Tuning a minibinder against a putative gamma-glutamylcyclotransferase

The target is a putative gamma-glutamylcyclotransferase from Actinomycetes.

Target sequence: MTRRADGAGREPGTGTGTGCGSRAGGAGAPPLFVYGTLRFPEVVETLLSRRPATTSAAVAGWRAAALRGRSYPGLVPAQRDVACAGSCLHDLTGAERELLDLFEGAHYEAREIPLVGGGHAVAYLWRGLPDPQVLPADWDPARFAAEHLADFVRQCREWRAQVVPGPPR

Starting binder sequence: MKRYNVKLNEKLEKKAEKALKEAKKFMIGKQYVKRFEFKGKEKVVVLEEDGDFFDLIVFDAKEVFKN

Predicted complex (target, then binder):
């Protein structure tokens, strides 16, 4: 088992997760486009302890790809006429974005991308790592909901309990 | 093969690694995570797999979400 030598590279709250979205108009950060497990309100509510305002959205030129051996997807480039459906989460706080950045981890890069119909959102893009392998098939959210969602929500609850301070037991 | 992604003294690193061995093994995305105590402060250790390597990240639980 190996680890990287730089512990500062993935600290929550460092950076901002985007290269150009720092001025998202007055009171709020840009919305977060979610296409995978964060599309499910149960997952988001478990991680954030609230349900953010949500709208339907899509991003052109991207697809939510299945990943070999994983229940969750990665957002990777696709042909220009392909669109990935999802949702935008609105009015996330800086702390909430830091929590989600940590949850998504080092395999994803947060980057601002255009939405179908205008505007921009931050999305967690797959960083192109060779493992897990990106598959040619698209990720199937209905199958995830049927086969994995309940256990995934339980794992999110346990994850949050480790990361966010609270009563010991 | 090991790569460490931490700036830790030796004692904190050993404590974090021990906490991971005792953690329930659940992976959300690609992380193993465990809260532990070091010198009276609650710390969190995160292990992320990255191919044949992993990243070990240690931080104070309160600092992550108190900004």
């Amino acid at each position: 088992m190996t680890r990287r030598a730089d512990g500062a590279g993935r600290e929550p709250g460092t950076g901002t997760g985007t290269g150009c979205g720092s001025r998202a108009g007055g009171a709020g950060a840009p919305p977060l486009f979610v296409y995978g497990t964060l599309r499910f309100p149960e997952v988001v509510e478990t991680l954030l302890s609230r349900r953010p305002a949500t709208t339907s959205a899509a991003v052109a030129g991207w697809r939510a790809a299945a990943l070999r051996g994983r229940s969750y997807p990665g957002l990777v480039p696709a042909q220009r006429d392909v669109a990935c459906a999802g949702s935008c989460l609105h009015d996330l706080t800086g702390a909430e974005r830091e929590l989600l950045d940590l949850f998504e981890g080092a395999h994803y890069e947060a980057r601002e991308i255009p939405l179908v119909g205008g505007g921009h959102a931050v999305a967690y893009l797959w960083r192109g790592l060779p493992d897990p392998q990106v598959l040619p098939a698209d990720w199937d959210p209905a199958r995830f909901a049927a086969e994995h969602l309940a256990d995934f929500v339980r794992q999110c609850r346990e994850w949050r309990a480790q990361v966010v301070p609270g009563p010991p037991r | 093969m090991k790569r460490y992604n931490v700036k830790l003294n030796e004692k904190l690193e050993k404590k974090a690694e021990k906490a991971l061995k005792e953690a329930k093994k659940f992976m959300i995305g690609k992380q193993y995570v465990k809260r532990f105590e070091f010198k009276g402060k609650e710390k969190v250790v995160v292990l992320e797999e990255d191919g044949d390597f992993f990243d070990l990240i240690v931080f104070d639980a309160k600092e992550v979400f108190k900004n």

All structures and binding changes described here are computer predictions, not laboratory measurements.

The starting binder serves as the template for the first variant, Q31N. Q31, on strand 3, hydrogen bonds to the target's W159 and L102 backbone. Computed binding holds level, and the substitution is not kept. N31 makes both bonds and adds one to the target's F103 backbone, so a shift in pose seems to accommodate the shorter amide.

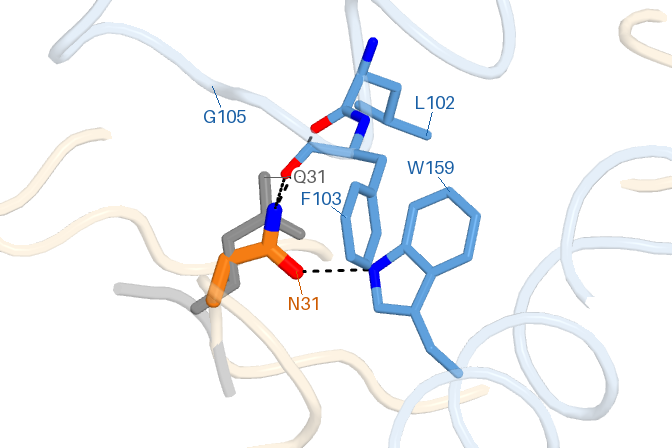
Q31N near target L102, F103, G105 and W159, with the old side chain gray, the new one orange and target residues blue. Each close-up shows one of several predicted models, with close polar atoms joined by dashes; a bond that most other predictions lack is treated as absent in the text.

M27F/V46I changes a loop methionine whose backbone bonds to target Q155, and a strand 4 valine that grazes target L102. Computed binding goes up sharply, and this variant becomes the template. F27 retains the backbone bond and nestles against target F103, F152, Q155, C156 and W159, while I46 rests on L102. Both larger side chains probably bury more hydrophobic surface, though this variant cannot divide the credit.

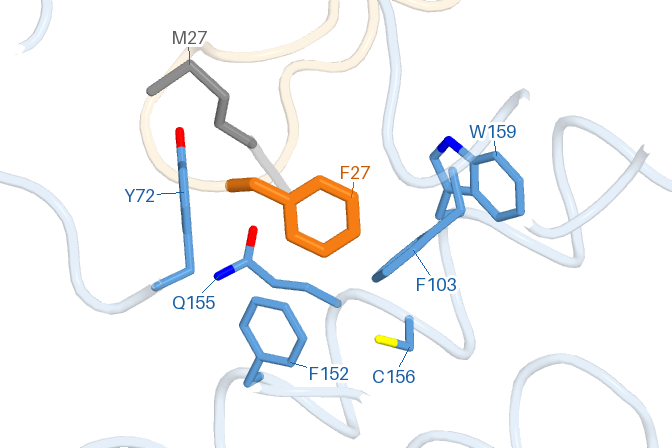
M27F with target Y72, F103, F152, Q155, C156 and W159.

N5E/L56I alters residues on strands 1 and 5, neither in lasting contact with the target. Computed binding goes down, so the template stands. E5 only brushes the target's N-terminal residues, and I56 finds no partner. The binder moves and its F27 loses contact with target W159 and the bond to Q155, which suggests an indirect cost.

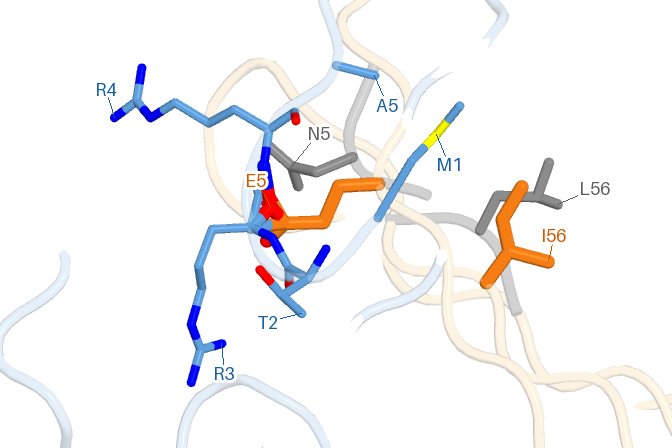
N5E/L56I with target M1, T2, R3, R4 and A5.

In I28R/R35Q, the loop isoleucine being replaced lies against target R70, and the strand 3 arginine hydrogen bonds to the backbone of target A161, Q162 and V164. The pair sends computed binding far down and is discarded. R28 gains a salt bridge to target E104, but Q35 keeps only the Q162 hydrogen bond. Arginine is well suited to the exposed carbonyls at the end of a helix, and losing those bonds may outweigh the new bridge.

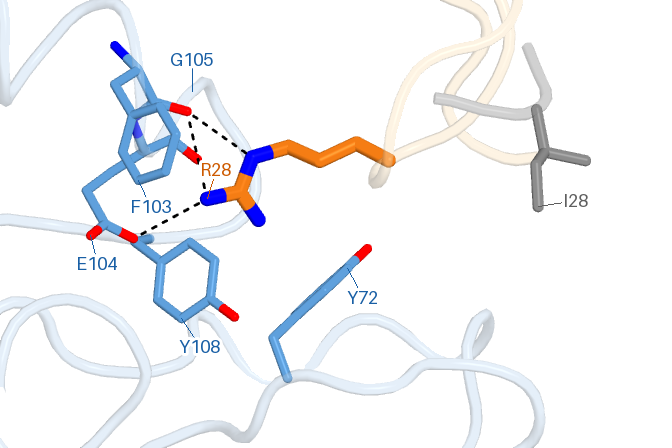
I28R with target Y72, F103, E104, G105 and Y108, the old binder laid onto the new pose.

R35Q/E49D pairs the same arginine substitution with one on strand 4, where the backbone of E49 bonds to target H107. Computed binding goes down steeply, leaving the template unchanged. The binder cannot be placed reliably, so there are no new contacts to read. R35Q is the likelier cause because it is shared with the previous variant, but it is not tested alone.

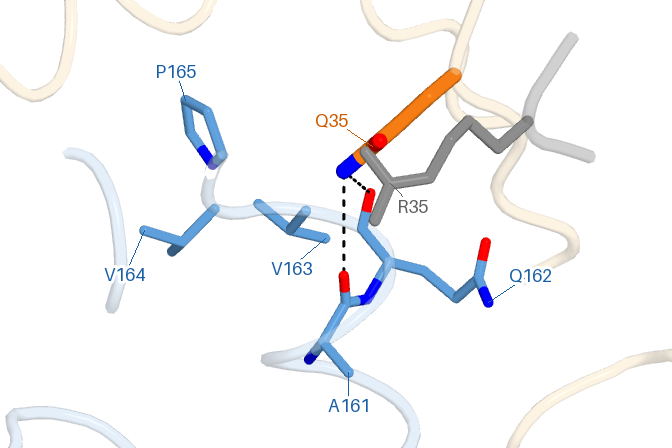
R35Q with target A161, Q162, V163, V164 and P165.

F27Q replaces the loop ring that sits among target F103, F152, Q155, C156 and W159. Computed binding goes down, and phenylalanine stays. Q27 preserves the backbone bond to Q155 but none of the packing. A polar amide appears to be a poor match for this largely aromatic patch.

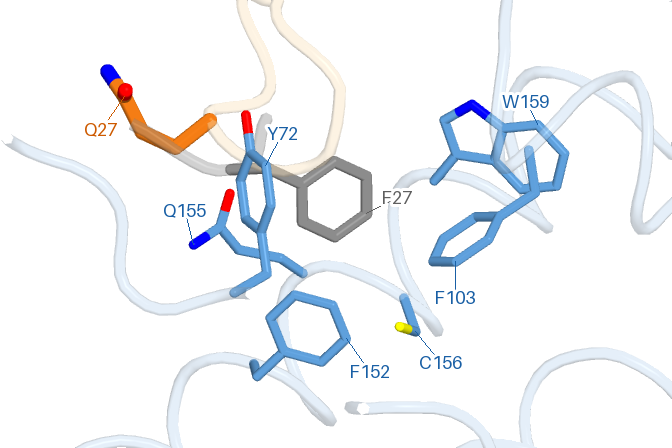
F27Q with target Y72, F103, F152, Q155, C156 and W159.

I28G removes the neighboring loop side chain, which leans on target R70. Computed binding goes up, and G28 joins the template. The glycine hardly reaches the target, but in the adjusted pose binder F26 meets target Q155 and binder K30 meets target Y72. Less bulk or more backbone freedom may let the surrounding residues settle better.

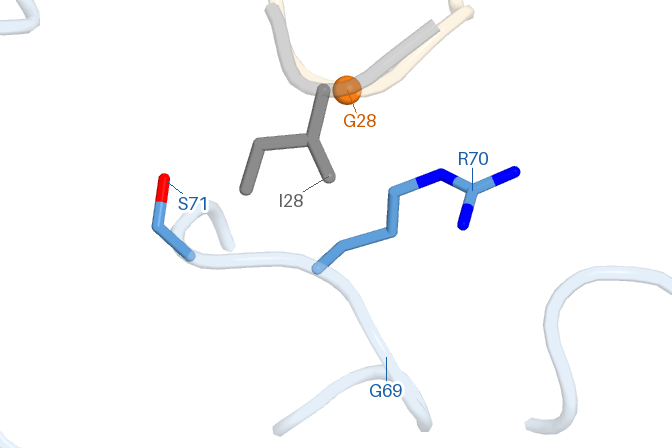
I28G with target G69, R70 and S71.

F27H puts a smaller, polar ring in place of the one contacting the target's aromatic patch. With it, computed binding goes down, and the template keeps F27. H27 touches and hydrogen bonds to target Y72 and F103, but gives up F152, Q155, C156 and W159. The new polar contacts apparently do not repay the lost hydrophobic ones.

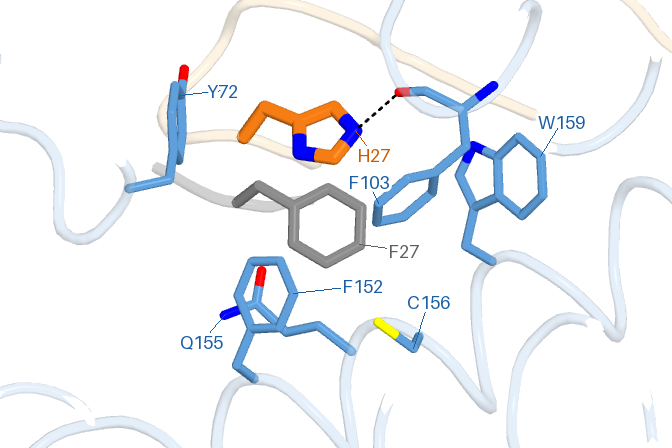
F27H with target Y72, F103, F152, Q155, C156 and W159.

F27V offers the same patch a short, branched hydrophobic side chain. Computed binding goes down a long way, and the variant is set aside. V27 still reaches target F103 and W159, but not F152 or C156. Taken with glutamine and histidine, this suggests the position needs both size and nonpolar character.

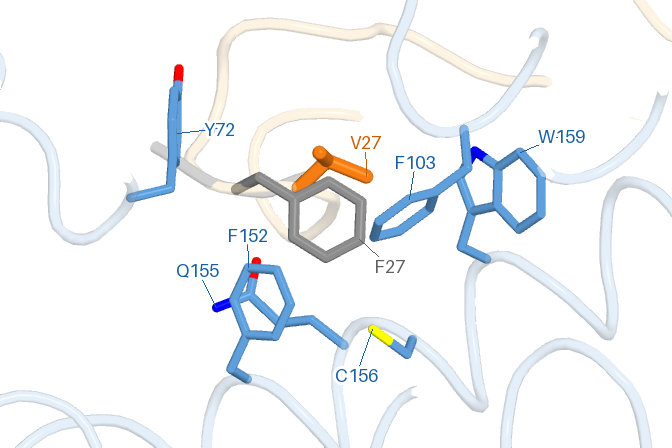
F27V with target Y72, F103, F152, Q155, C156 and W159.

L8I/E13D changes a loop residue and a helix 1 residue, neither of which holds a target contact in the template. Computed binding goes down heavily, and neither substitution is kept. The new residues also stay clear of the target. The pose shifts and binder F26 leaves target Q155, but the contacts do not explain so large a loss.

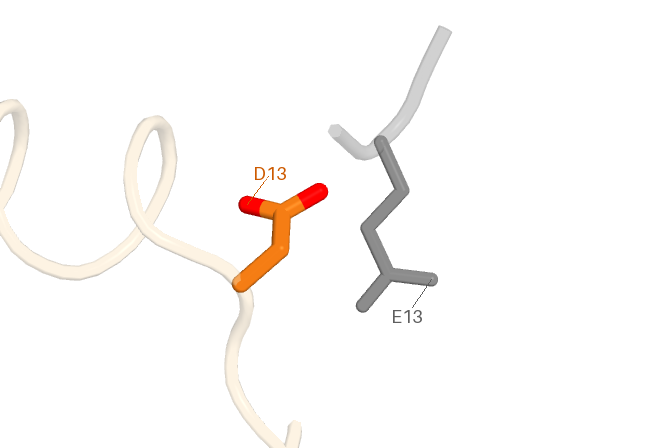
E13D, the old binder laid onto the new pose, with no target residue close enough to draw.

E42D/I57M involves a strand 4 glutamate that skims target P165 and a strand 5 isoleucine with no consistent partner in this template. Computed binding is about the same, so the template remains. D42 makes no lasting contact, while M57 lies against target L102. An added hydrophobic contact does not always bring a predicted gain.

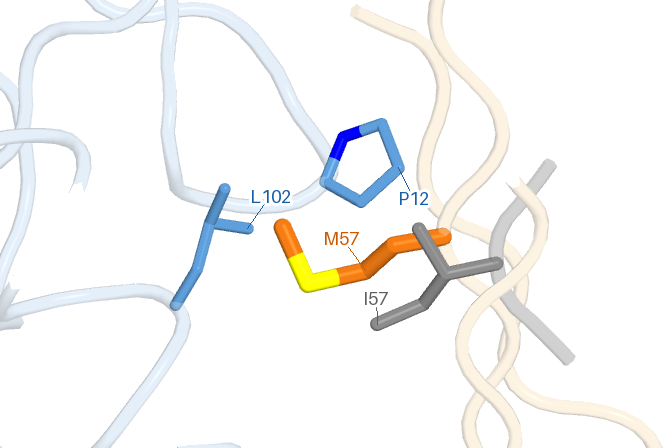
I57M with target P12 and L102.

E13L/E17D swaps two helix 1 glutamates that do not engage the target. There is little change in computed binding, and the pair is not adopted. Neither new residue engages it either, which fits with these positions lying outside the interface.

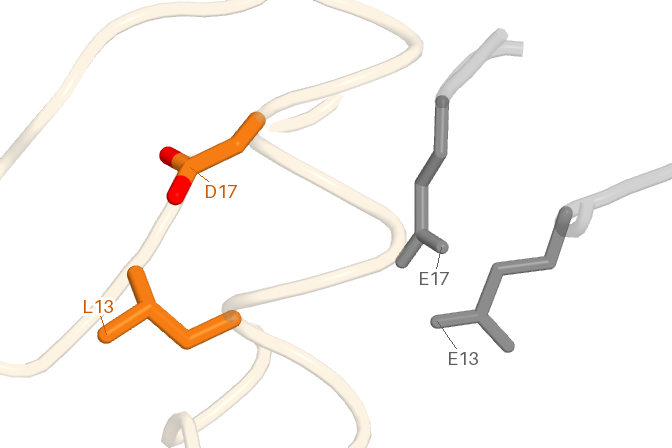
E13L/E17D, the old binder laid onto the new pose, with no target residue close enough to draw.

F26H changes a strand 2 ring that lies along a target helix, over Q155, E158, W159 and Q162. Computed binding goes down, and F26 is retained. H26 makes only glancing contact with Q155 and E158. The larger, less polar phenyl ring probably covers this helix face better.

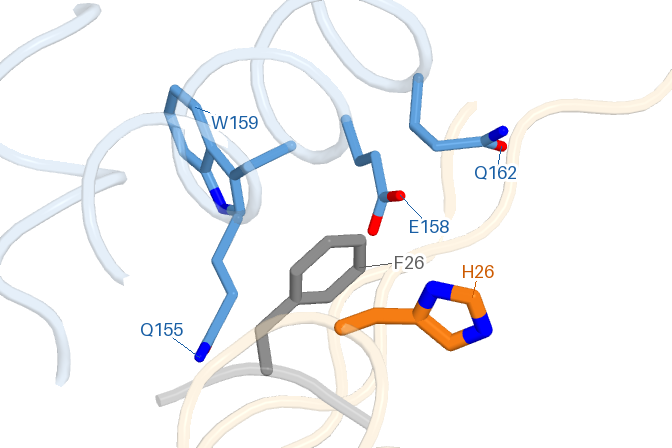
F26H with target Q155, E158, W159 and Q162.

G28E/E49L replaces the loop glycine, in faint contact with target R70 and Q155, and the strand 4 glutamate bonded to target H107. Computed binding stays roughly where it was, as does the template. E28 rests on target R70 and hydrogen bonds to S71 without an evident net benefit. L49 keeps the H107 bond, as expected for one made by the binder's backbone.

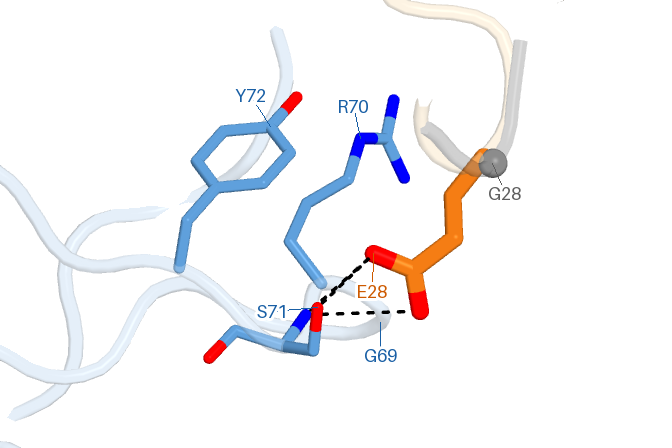
G28E with target G69, R70, S71 and Y72.

K30L acts on strand 3, where the lysine lies against target Y72 and E104 and hydrogen bonds to the backbone of F103 and E104. Computed binding goes down sharply, so K30 stays. L30 touches target R70 and Y72, but its side chain cannot hydrogen bond. The site seems to need lysine's charged tip as well as its hydrocarbon stem.

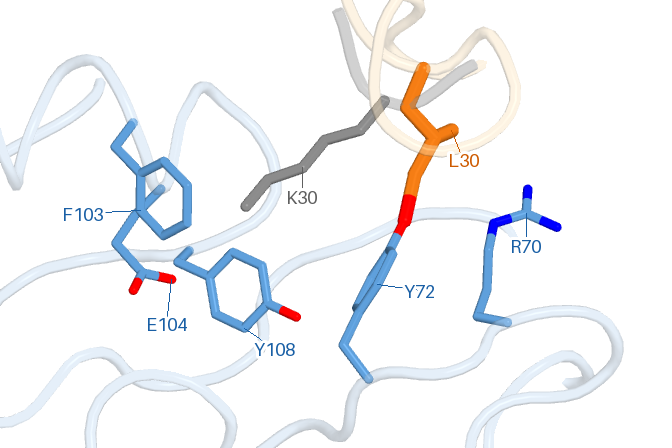
K30L with target R70, Y72, F103, E104 and Y108.

E13K/Q31N reverses a charge on helix 1, away from the target, and shortens the glutamine bonded to target L102 and W159. The result is a large drop in computed binding, and the variant is dropped. K13 has no steady partner, and N31 bonds only to W159. Q31N was neutral in the starting binder, where it kept the L102 bond, so losing that bond may matter here, although E13K could also contribute.

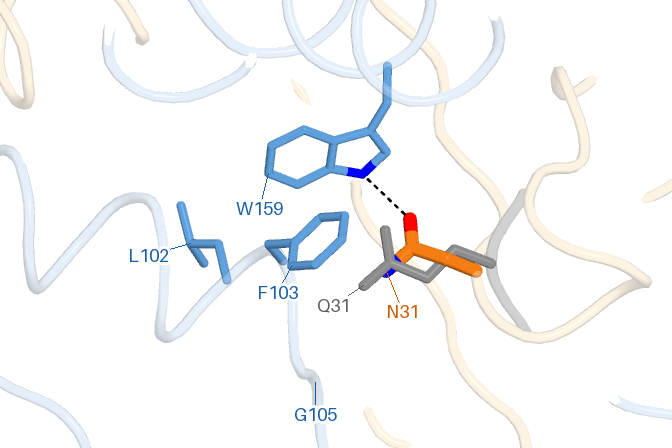
Q31N with target L102, F103, G105 and W159.

V33I/F65L changes a strand 3 valine touching target Q162 and a C-terminal loop phenylalanine touching target L99, L102, V163, V164 and P165. Computed binding goes up, and both substitutions enter the template. I33 reaches target W159 as well as Q162, L65 moves onto target A95, E96 and L99, and binder D50 gains a salt bridge to target R127. Fuller packing on W159 or the repositioned tail could be responsible, and the two are not separated.

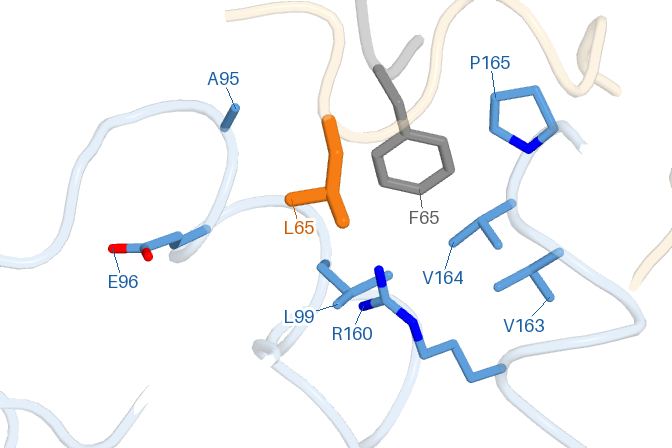
F65L with target A95, E96, L99, R160, V163, V164 and P165.

G29E/E48F alters a loop glycine that just reaches target R70, and a strand 4 glutamate that lies on target G105 and A106 and bonds to the A106 backbone. Computed binding goes far down, and the template is unchanged. No dependable pose emerges. Crowding in the loop and the loss of glutamate's hydrogen bond are both plausible causes.

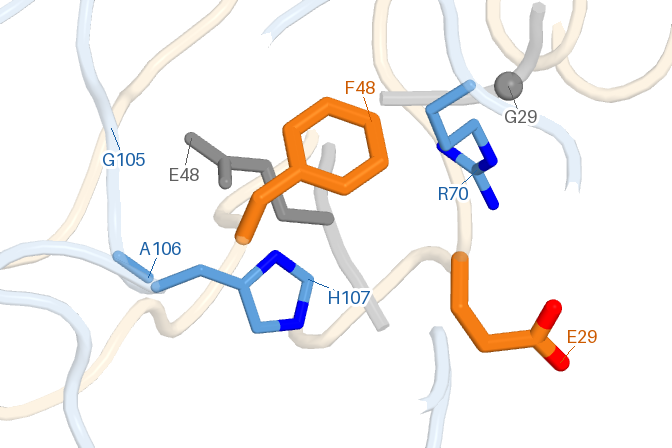
G29E/E48F with target R70, G105, A106 and H107, the variant laid onto the earlier design's pose.

F26Y/Q31P adds a hydroxyl to the strand 2 ring over target E158, W159 and Q162, and replaces the strand 3 glutamine bonded to target L102 and W159. Computed binding goes down steeply, and the pair is rejected. The pose is too uncertain to interpret. Proline is the stronger suspect, since it cannot make those bonds and tends to disrupt strands, but tyrosine's part is unknown.

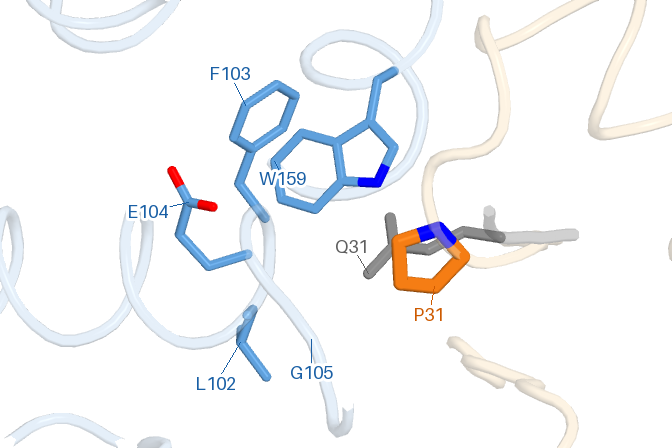
Q31P with target L102, F103, E104, G105 and W159.

The best design overall carries M27F/I28G/V33I/V46I/F65L. Its computed binding is far above that of the starting binder, and its interface is predicted with confidence.

Final binder sequence: MKRYNVKLNEKLEKKAEKALKEAKKFFGGKQYIKRFEFKGKEKVVILEEDGDFFDLIVFDAKEVLKN

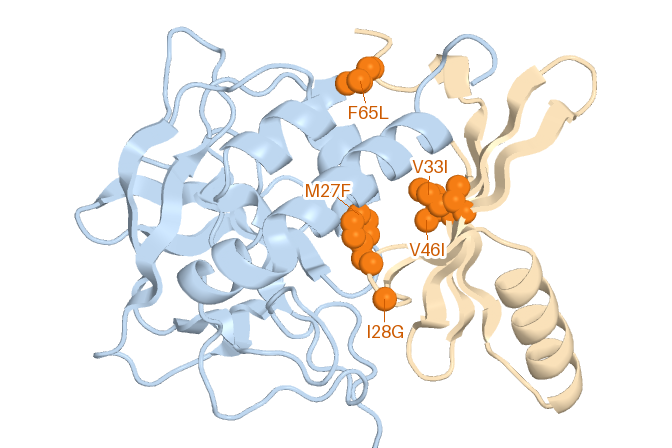
The whole final complex, with the target pale blue, the binder pale orange and side chains that differ from the start as orange spheres.

The predictions favor a binder that covers the target's aromatic patch at F103, F152 and W159 with a large nonpolar ring. Phenylalanine at binder position 27 does this better than glutamine, histidine or valine, and phenylalanine at 26 suits the adjoining helix face better than histidine. Aliphatic side chains extend the packing, with binder I33 on target W159, I46 on target L102 and L65 on target L99, though each arrives as part of a pair.

Around this core, the predictions favor polar side chains that reach the target's backbone: lysine at binder position 30 most clearly and, on evidence from paired substitutions, glutamine at 31, arginine at 35 and glutamate at 48. Glycine is preferred to isoleucine at 28. The changes to avoid are smaller or more polar replacements for the two rings, loss of those backbone hydrogen bonds and, probably, proline in strand 3. Even conservative substitutions away from the interface need checking, since they too can lower computed binding.